# Editing a nanobody against nicotinate-nucleotide adenylyltransferase

This site on a probable nicotinate-nucleotide adenylyltransferase from Pseudomonadota posed a mixed chemical problem. Charged side chains, hydroxyls and exposed backbone lay beside prolines and aromatic rings, so a binder had to cover nonpolar surface while compensating polar groups for the water it displaced.

Target sequence: MQTIGLLGGTFNPIHFGHLRMAQELADSLSLSAVKFIPSANPPHKPPPQVSSEHRSAMVQLAITGNSQFQFDGRELSRAGASYTVETLESLRDEFGDSASLILIMGSDAFTKLNTWHRWQELIQLCHIALVQRPASTNKESLTKELETFLHNHYTEHVEDLHESSAGLITMQAITPLEISSTAIRQALQLKHSARYLMPENVLDYIAAKQLFSAVSA

Starting nanobody: QVQLVESGGGLVQAGGSLRLSCAASGAISRDFEMTWFRQAPGKEREFVAAVVWGGPETTYLPSVKGRFTISRDNAKNTVYLQMSSLKPEDTAVYYCGGGYDDDVGAGEGFLYWGQGTQVTVSS

Predicted complex (target, then binder):
């Protein structure tokens, strides 16, 4: 069946770390497509300084030329807090049972999954692909509840994700890239270049719109 | 694992000042973002101010900009919220939250929260 990776994030800005992660997962999981889904107002994060319109434009520029990558703006038109379960419900309503939906999630974020709004419903709406981020100095252990949840849904076989629409968890390793939106924003505020950290058309857009402009130091 | 502990709340007259502290224990990196939120009774949790651990980036709720200043002391793993010109509408439990903004698939916000500290501004 059609298999669609779901890559949520603020993308403030999007960079090669995001793009390479999406491509590696598309390859290793044999995905039909990857949807980039910018968040508007994550319920427990600072609001992005750059508007959702600009962040969306940068995502669309960054994925230009890759037919596997799609922009999906559904969270940006929603009022209030952005809850993952609502995004997944909307996607499942669109695709029914005809598509395998694969929520891409950092393994550190998974350690807190049971604190997310209506978290127990997520696995009924999608599969989950856990991604190990670059080496961290802080390792989180799973609660007993999440250990049991992981054990009950885990598969070592990527092909299983193609045979059902939802319900499974897999672990995927990616090539660690030390690229972050936070480091990029800090560099731009210092009038340092972000060249080679993102596609040229995104860099040009940032310059043309004067995004992340330096504050007098 | 990271643990966050707030302190510095209390009762203050309108127009007064308070300084909140959020001490972090555990390993954190330059990209870690420390954020103050507040929640008044019967209301949703509201963003107040944030600072990135390794750099100068700060963000403020518009209604507190110019009155509140967020700062950090990296040697003490501590973030401060200096609140001045306090108003009765600033009365809330203030929470310190923390995490990484750039986490793909992080979903619904920061991974680490403190217990909260009460701030009460009397008229």

All structures and effects on binding were computed, and none has been tested experimentally. Numbering runs sequentially along each chain, without an antibody scheme, and edits always refer to the nanobody.

## CDR3 and the flanking loops

The first mutant, p.Asp31Ser in CDR1 with p.Glu108Ile in CDR3, was disfavored by the calculation relative to the start. Ser31 stayed against target Thr182 but lost the hydrogen bond to target Ser180. Glu108 had rested on target Pro43, Tyr83 and Trp116 and bonded to the target backbone at Thr84 and His117, whereas isoleucine kept only Trp116. Either loss could have mattered.

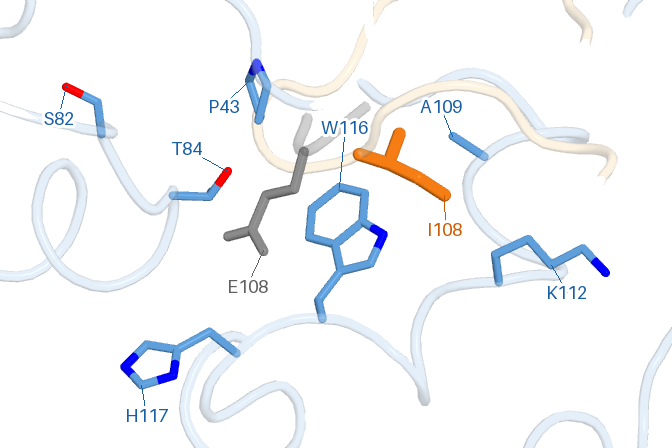
The p.Glu108Ile edit, with the old side chain gray, the new one orange, and target residues including Pro43, Thr84 and Trp116 blue. The close-ups each come from a single predicted structure, whose polar contacts are dashed; only those that persist from model to model count as bonds in the text.

Pairing p.Ala106Glu with p.Phe110Ala in CDR3 left predicted binding about the same, and the starting design was retained. Ala106 had only grazed the target, while glutamate gained a hydrogen bond to target His44 and a salt bridge to target Lys45. Removing the Phe110 ring sacrificed packing on target Lys45 and Pro46, so gain and loss may have canceled.

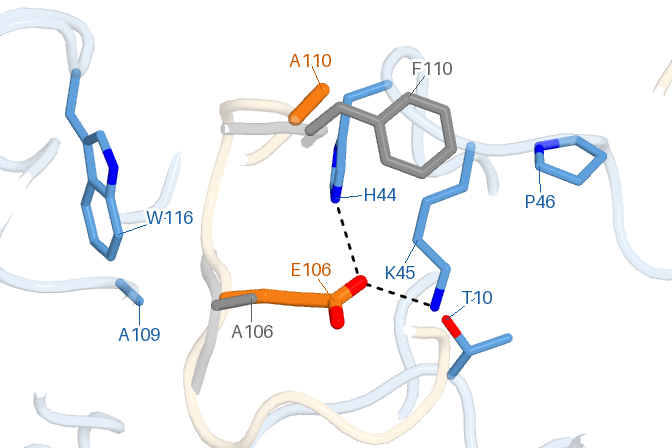
The p.Ala106Glu and p.Phe110Ala edits near target His44, Lys45 and Pro46.

The single CDR3 edit p.Gly107Arg was favored and gave the best design so far. Where glycine had made little contact, arginine lay against target Ala109 and formed a salt bridge with target Asp108. These gains apparently outweighed its proximity to the like-charged target Arg133, although neighboring CDR3 contacts also changed.

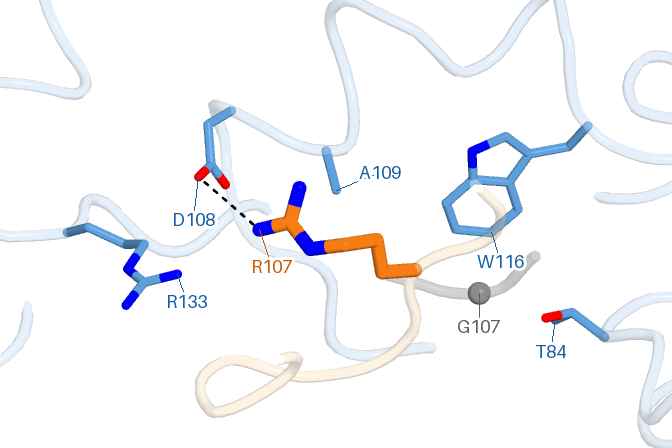
The p.Gly107Arg edit with target Asp108, Ala109 and Arg133.

Adding p.Glu33Ile in CDR1 and p.Val104Gly in CDR3 was expected to give a stronger binder, and both were kept. Glu33 had lacked a steady partner, and isoleucine only brushed target Pro46 and Thr182. Gly104 gave up valine's packing, including that on target Met21, Val131 and Arg133, but preserved the backbone hydrogen bond to target Gly106. The contacts did not explain the improvement.

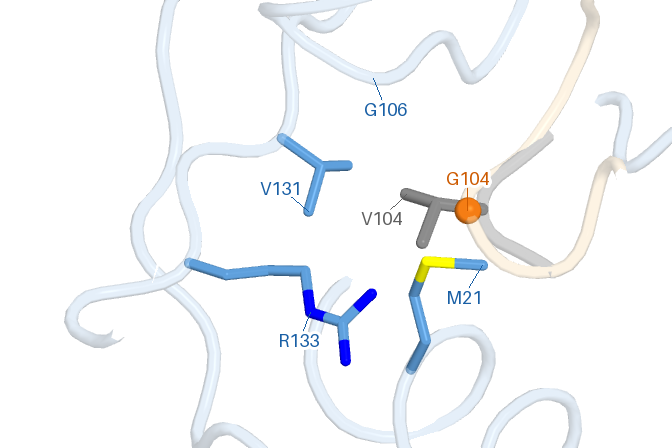
The p.Val104Gly edit among target Met21, Gly106, Val131 and Arg133.

The calculation favored p.Gly54His in CDR2 with p.Leu111Pro in CDR3, making this mutant the best design so far. His54, like glycine, scarcely reached target Gln186. Pro111 kept leucine's contact with target Lys112 and lost the one with target Asp108, while the binder's Phe110 gained a backbone hydrogen bond to target His44. Proline may have steadied the loop, but neither edit was tested alone.

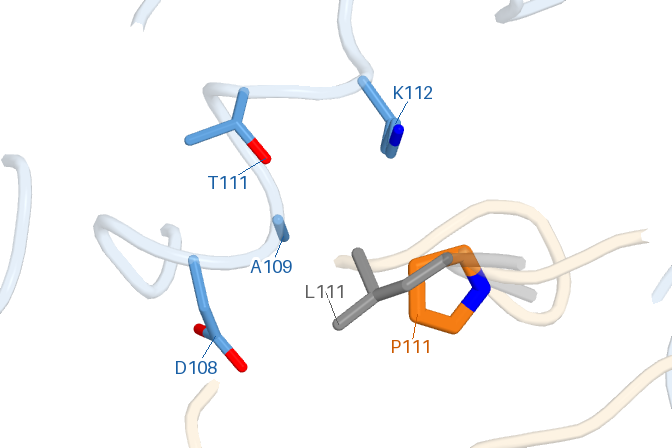
The p.Leu111Pro edit beside target Asp108 and Lys112.

## The polar patch around target Ser180 and the surface near Trp116

The CDR1 pair p.Asp31Thr and p.Ile33Gln was strongly disfavored. Threonine still touched target Thr182 but did not replace aspartate's hydrogen bond to target Ser180, and Gln33 remained as peripheral as isoleucine. CDR2 also lost contacts with target Gln186 and Gln189, suggesting a disturbance beyond the edited loop.

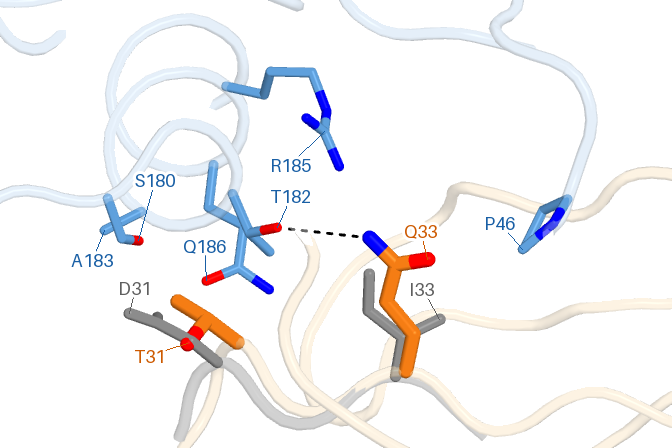
The p.Asp31Thr and p.Ile33Gln edits with target Pro46, Ser180 and Thr182.

With p.Asp103Ser and p.Glu108Asp in CDR3, the nanobody was expected to be a weaker binder. Asp103 had hydrogen-bonded to target His15 and Ser181, while serine bonded to target Asp108 instead. The shorter acid at binder position 108 held on to target Thr84 but lost target Pro43 and the His117 backbone. Both reach and polar partners may have counted.

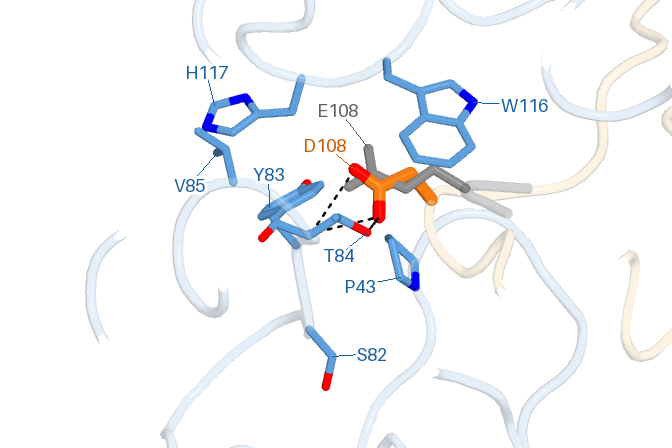
The p.Glu108Asp edit near target Pro43, Tyr83, Thr84 and His117.

At the same positions, p.Asp103Ile with p.Glu108Trp was heavily disfavored. Ile103 exchanged aspartate's hydrogen bonds for packing on target His18 and Met21. Trp108 lay against target Thr115 and Trp116, without glutamate's bonds to target Thr84 and His117. Nonpolar bulk seemed a poor substitute for these carboxylates.

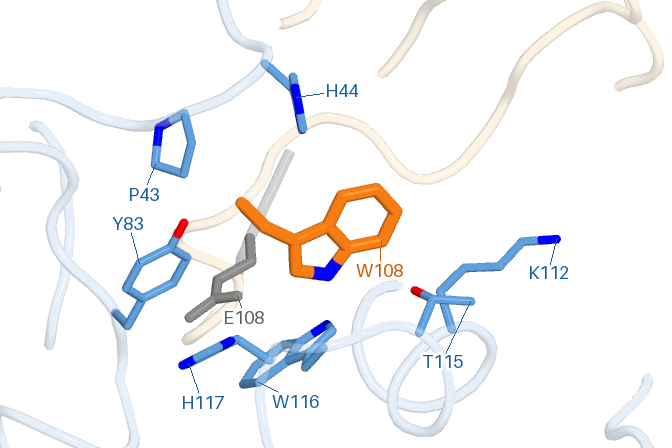
The p.Glu108Trp edit with target His44, Thr115 and Trp116.

Combining p.Glu57Leu in CDR2 with the reversion p.Arg107Gly gave a weaker predicted binder. Leu57 kept a backbone hydrogen bond to target Gln186 but could not form glutamate's salt bridge with target Arg185. Gly107 surrendered the contacts with target Asp108 and Ala109. Since arginine had earlier beaten glycine, the reversion plausibly contributed, leaving the cost of leucine uncertain.

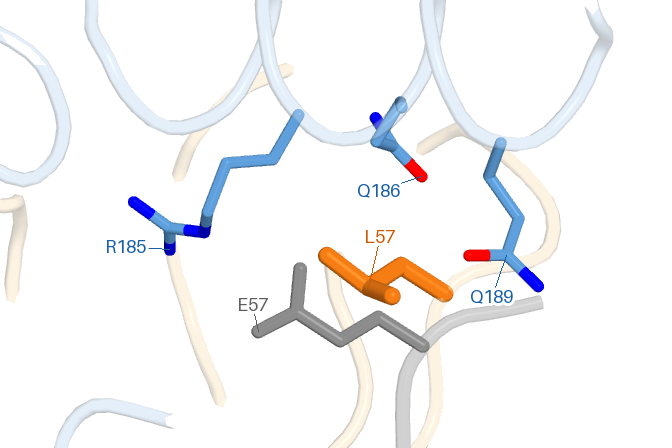
The p.Glu57Leu edit beside target Arg185, Gln186 and Gln189.

On its own, p.Asp31Arg was strongly disfavored by the calculation. Arginine still hydrogen-bonded to target Ser180 and added a salt bridge to target Glu178, but it left target Thr182, and CDR2 lost contacts with target Gln186. A bond to Ser180 was evidently insufficient, pointing to a role for aspartate's size or negative charge.

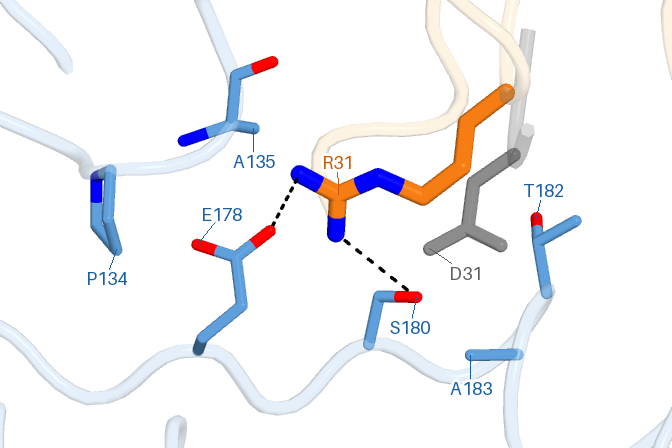
The p.Asp31Arg edit with target Glu178, Ser180 and Thr182.

The p.Asp31Leu mutant was expected to be a much weaker binder. Leucine resembles aspartate in shape but lacks its polar end, and it held neither target Ser180 nor Thr182, nor any other steady partner. The nanobody shifted on the target, suggesting that Asp31 had helped set its orientation.

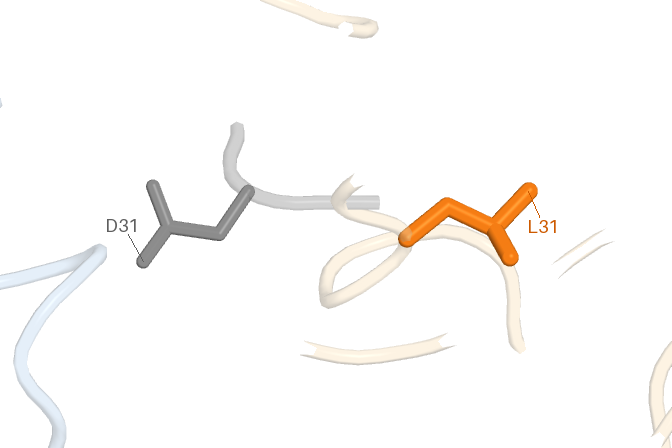
The p.Asp31Leu edit, with the old binder laid onto the new pose and no target residue close enough to draw.

## Around the target's Pro43 to Pro46 loop

The calculation strongly disfavored p.Val52Ala in CDR2 with p.Gly109Leu in CDR3. Alanine largely lost valine's packing on target Thr182 and Gln186. Leu109 touched target His44 and Trp116, but glycine's backbone hydrogen bond to target Pro43 disappeared. That bond may have required a conformation easier for glycine, though the two edits could not be separated.

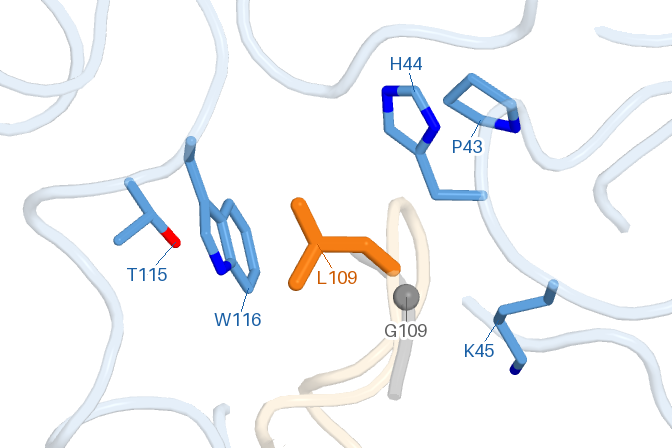
The p.Gly109Leu edit near target Pro43, His44 and Trp116.

A mutant carrying p.Ile33Gln and p.Pro111Glu was expected to bind more weakly. Gln33 gained packing on target Pro46, and Glu111 rested on target Lys112 as proline had, without forming a salt bridge. The backbone bond from binder Phe110 to target His44 vanished. Having appeared and disappeared with Pro111, it supported the idea that proline shaped this stretch.

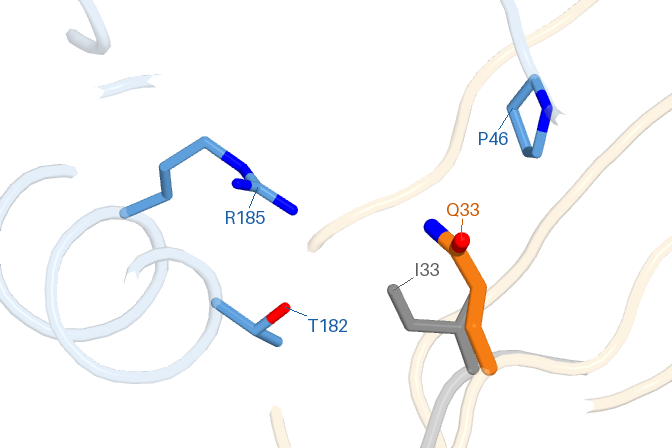
The p.Ile33Gln edit with target Pro46, Thr182 and Arg185.

Applied to the best design so far, p.Ala106Glu with p.Phe110Ala was now strongly disfavored. By this stage Ala106 nestled against target Leu103 and Trp116 and shared a backbone hydrogen bond with target Ile104. Glutamate traded these for contact with target Ala109, without its earlier salt bridge, and binder Arg107 changed partners. Ala110 lost phenylalanine's hold on target His44, Lys45 and Pro46. The once neutral pair probably cost more because the loop now sat differently.

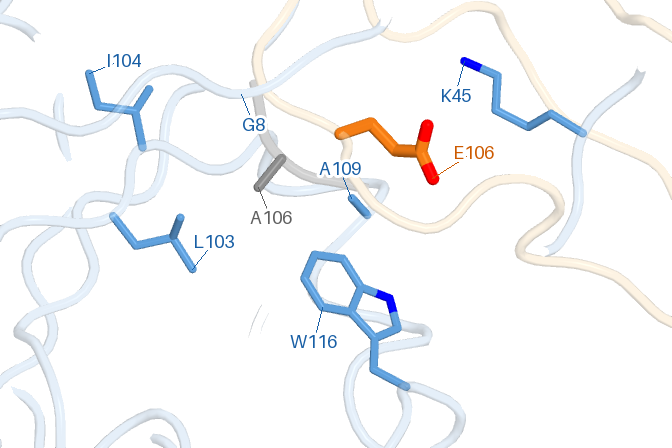
The p.Ala106Glu edit among target Leu103, Ile104, Ala109 and Trp116.

## CDR3 beside target Thr84 and Thr182

Together, p.Ile33Ser and p.Glu108Ile were sharply disfavored. No reliable arrangement of the complex emerged, so the new contacts could not be read. Ile33 had been marginal at the interface, making the loss of Glu108's bonds to target Thr84 and His117 a plausible but unproven cause.

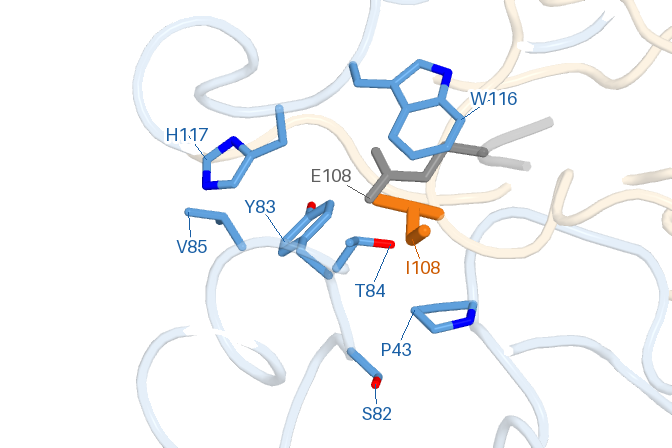
The p.Glu108Ile edit with target Tyr83, Thr84, Trp116 and His117.

Introducing p.Gly55His in CDR2 and p.Asp101Ser in CDR3 gave a far weaker predicted binder, whose placement was also uncertain. Gly55 had only skimmed target Gln186, whereas Asp101 had hydrogen-bonded to target Thr182 and paired with target Arg185. Serine cannot supply that charge, but an effect of histidine could not be excluded.

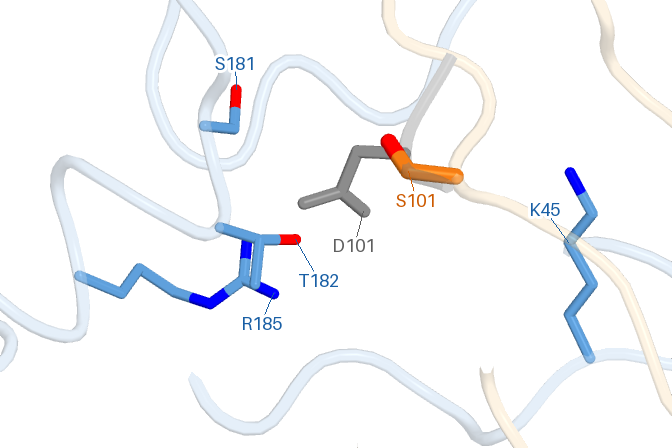
The p.Asp101Ser edit near target Ser181, Thr182 and Arg185.

The CDR3 pair p.Ala106His and p.Arg107Met was favored by the calculation and carried forward. His106 preserved alanine's contacts with target Leu103, Ile104 and Trp116, added packing on target Gly8 and Thr84, and hydrogen-bonded to that threonine. Met107 stayed on target Ala109 without arginine's salt bridge to target Asp108. Better filling of the pocket may have helped, although neither edit was isolated.

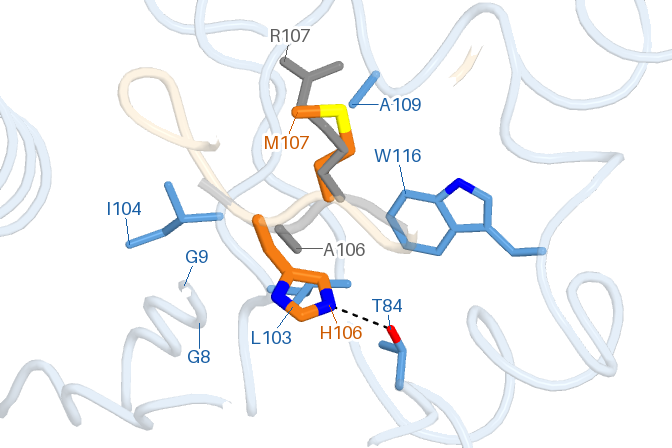
The p.Ala106His and p.Arg107Met edits with target Gly8, Thr84, Leu103, Ala109 and Trp116.

## The whole interface

That mutant was the best overall and was expected to be a much stronger binder than the start, with a confidently modeled interface. It carried p.Glu33Ile, p.Gly54His, p.Val104Gly, p.Ala106His, p.Gly107Met and p.Leu111Pro.

Final nanobody: QVQLVESGGGLVQAGGSLRLSCAASGAISRDFIMTWFRQAPGKEREFVAAVVWHGPETTYLPSVKGRFTISRDNAKNTVYLQMSSLKPEDTAVYYCGGGYDDDGGHMEGFPYWGQGTQVTVSS

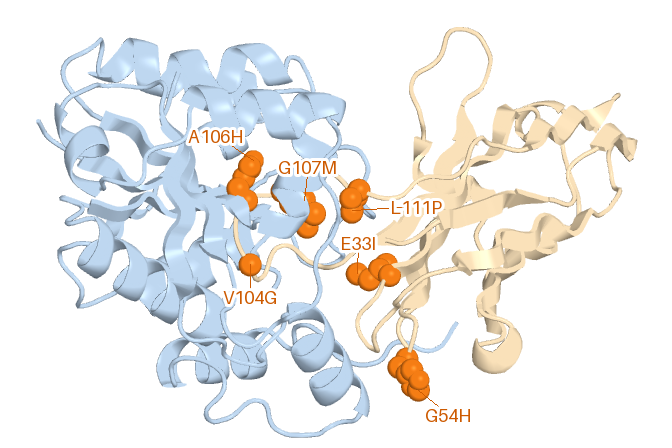
The final complex, with the target pale blue, the binder pale orange, and side chains that differ from the start as orange spheres.

The predictions favored keeping the binder's well-placed acids: Asp31 at target Ser180 and Thr182, Asp101 at target Thr182 and Arg185, Asp103 at target His15 and Ser181, and the longer Glu108 at target Thr84. Only Asp31 was probed by single edits, so the case for the others rested on pairs.

Around those acids, the favored designs had histidine at binder position 106 to combine packing with hydrogen bonding, and a side chain at 107 long enough to reach target Ala109, with no need for a charge. They kept aromatic Phe110 against target Lys45 and Pro46, and Val52 against target Thr182 and Gln186. Gly104, Gly109 and Pro111 suited a CDR3 that bonded to the target through its backbone. The predictions argued against replacing the acids with nonpolar or shorter side chains, reversing the charge at binder position 31, or putting glutamate at 106 while removing the Phe110 ring.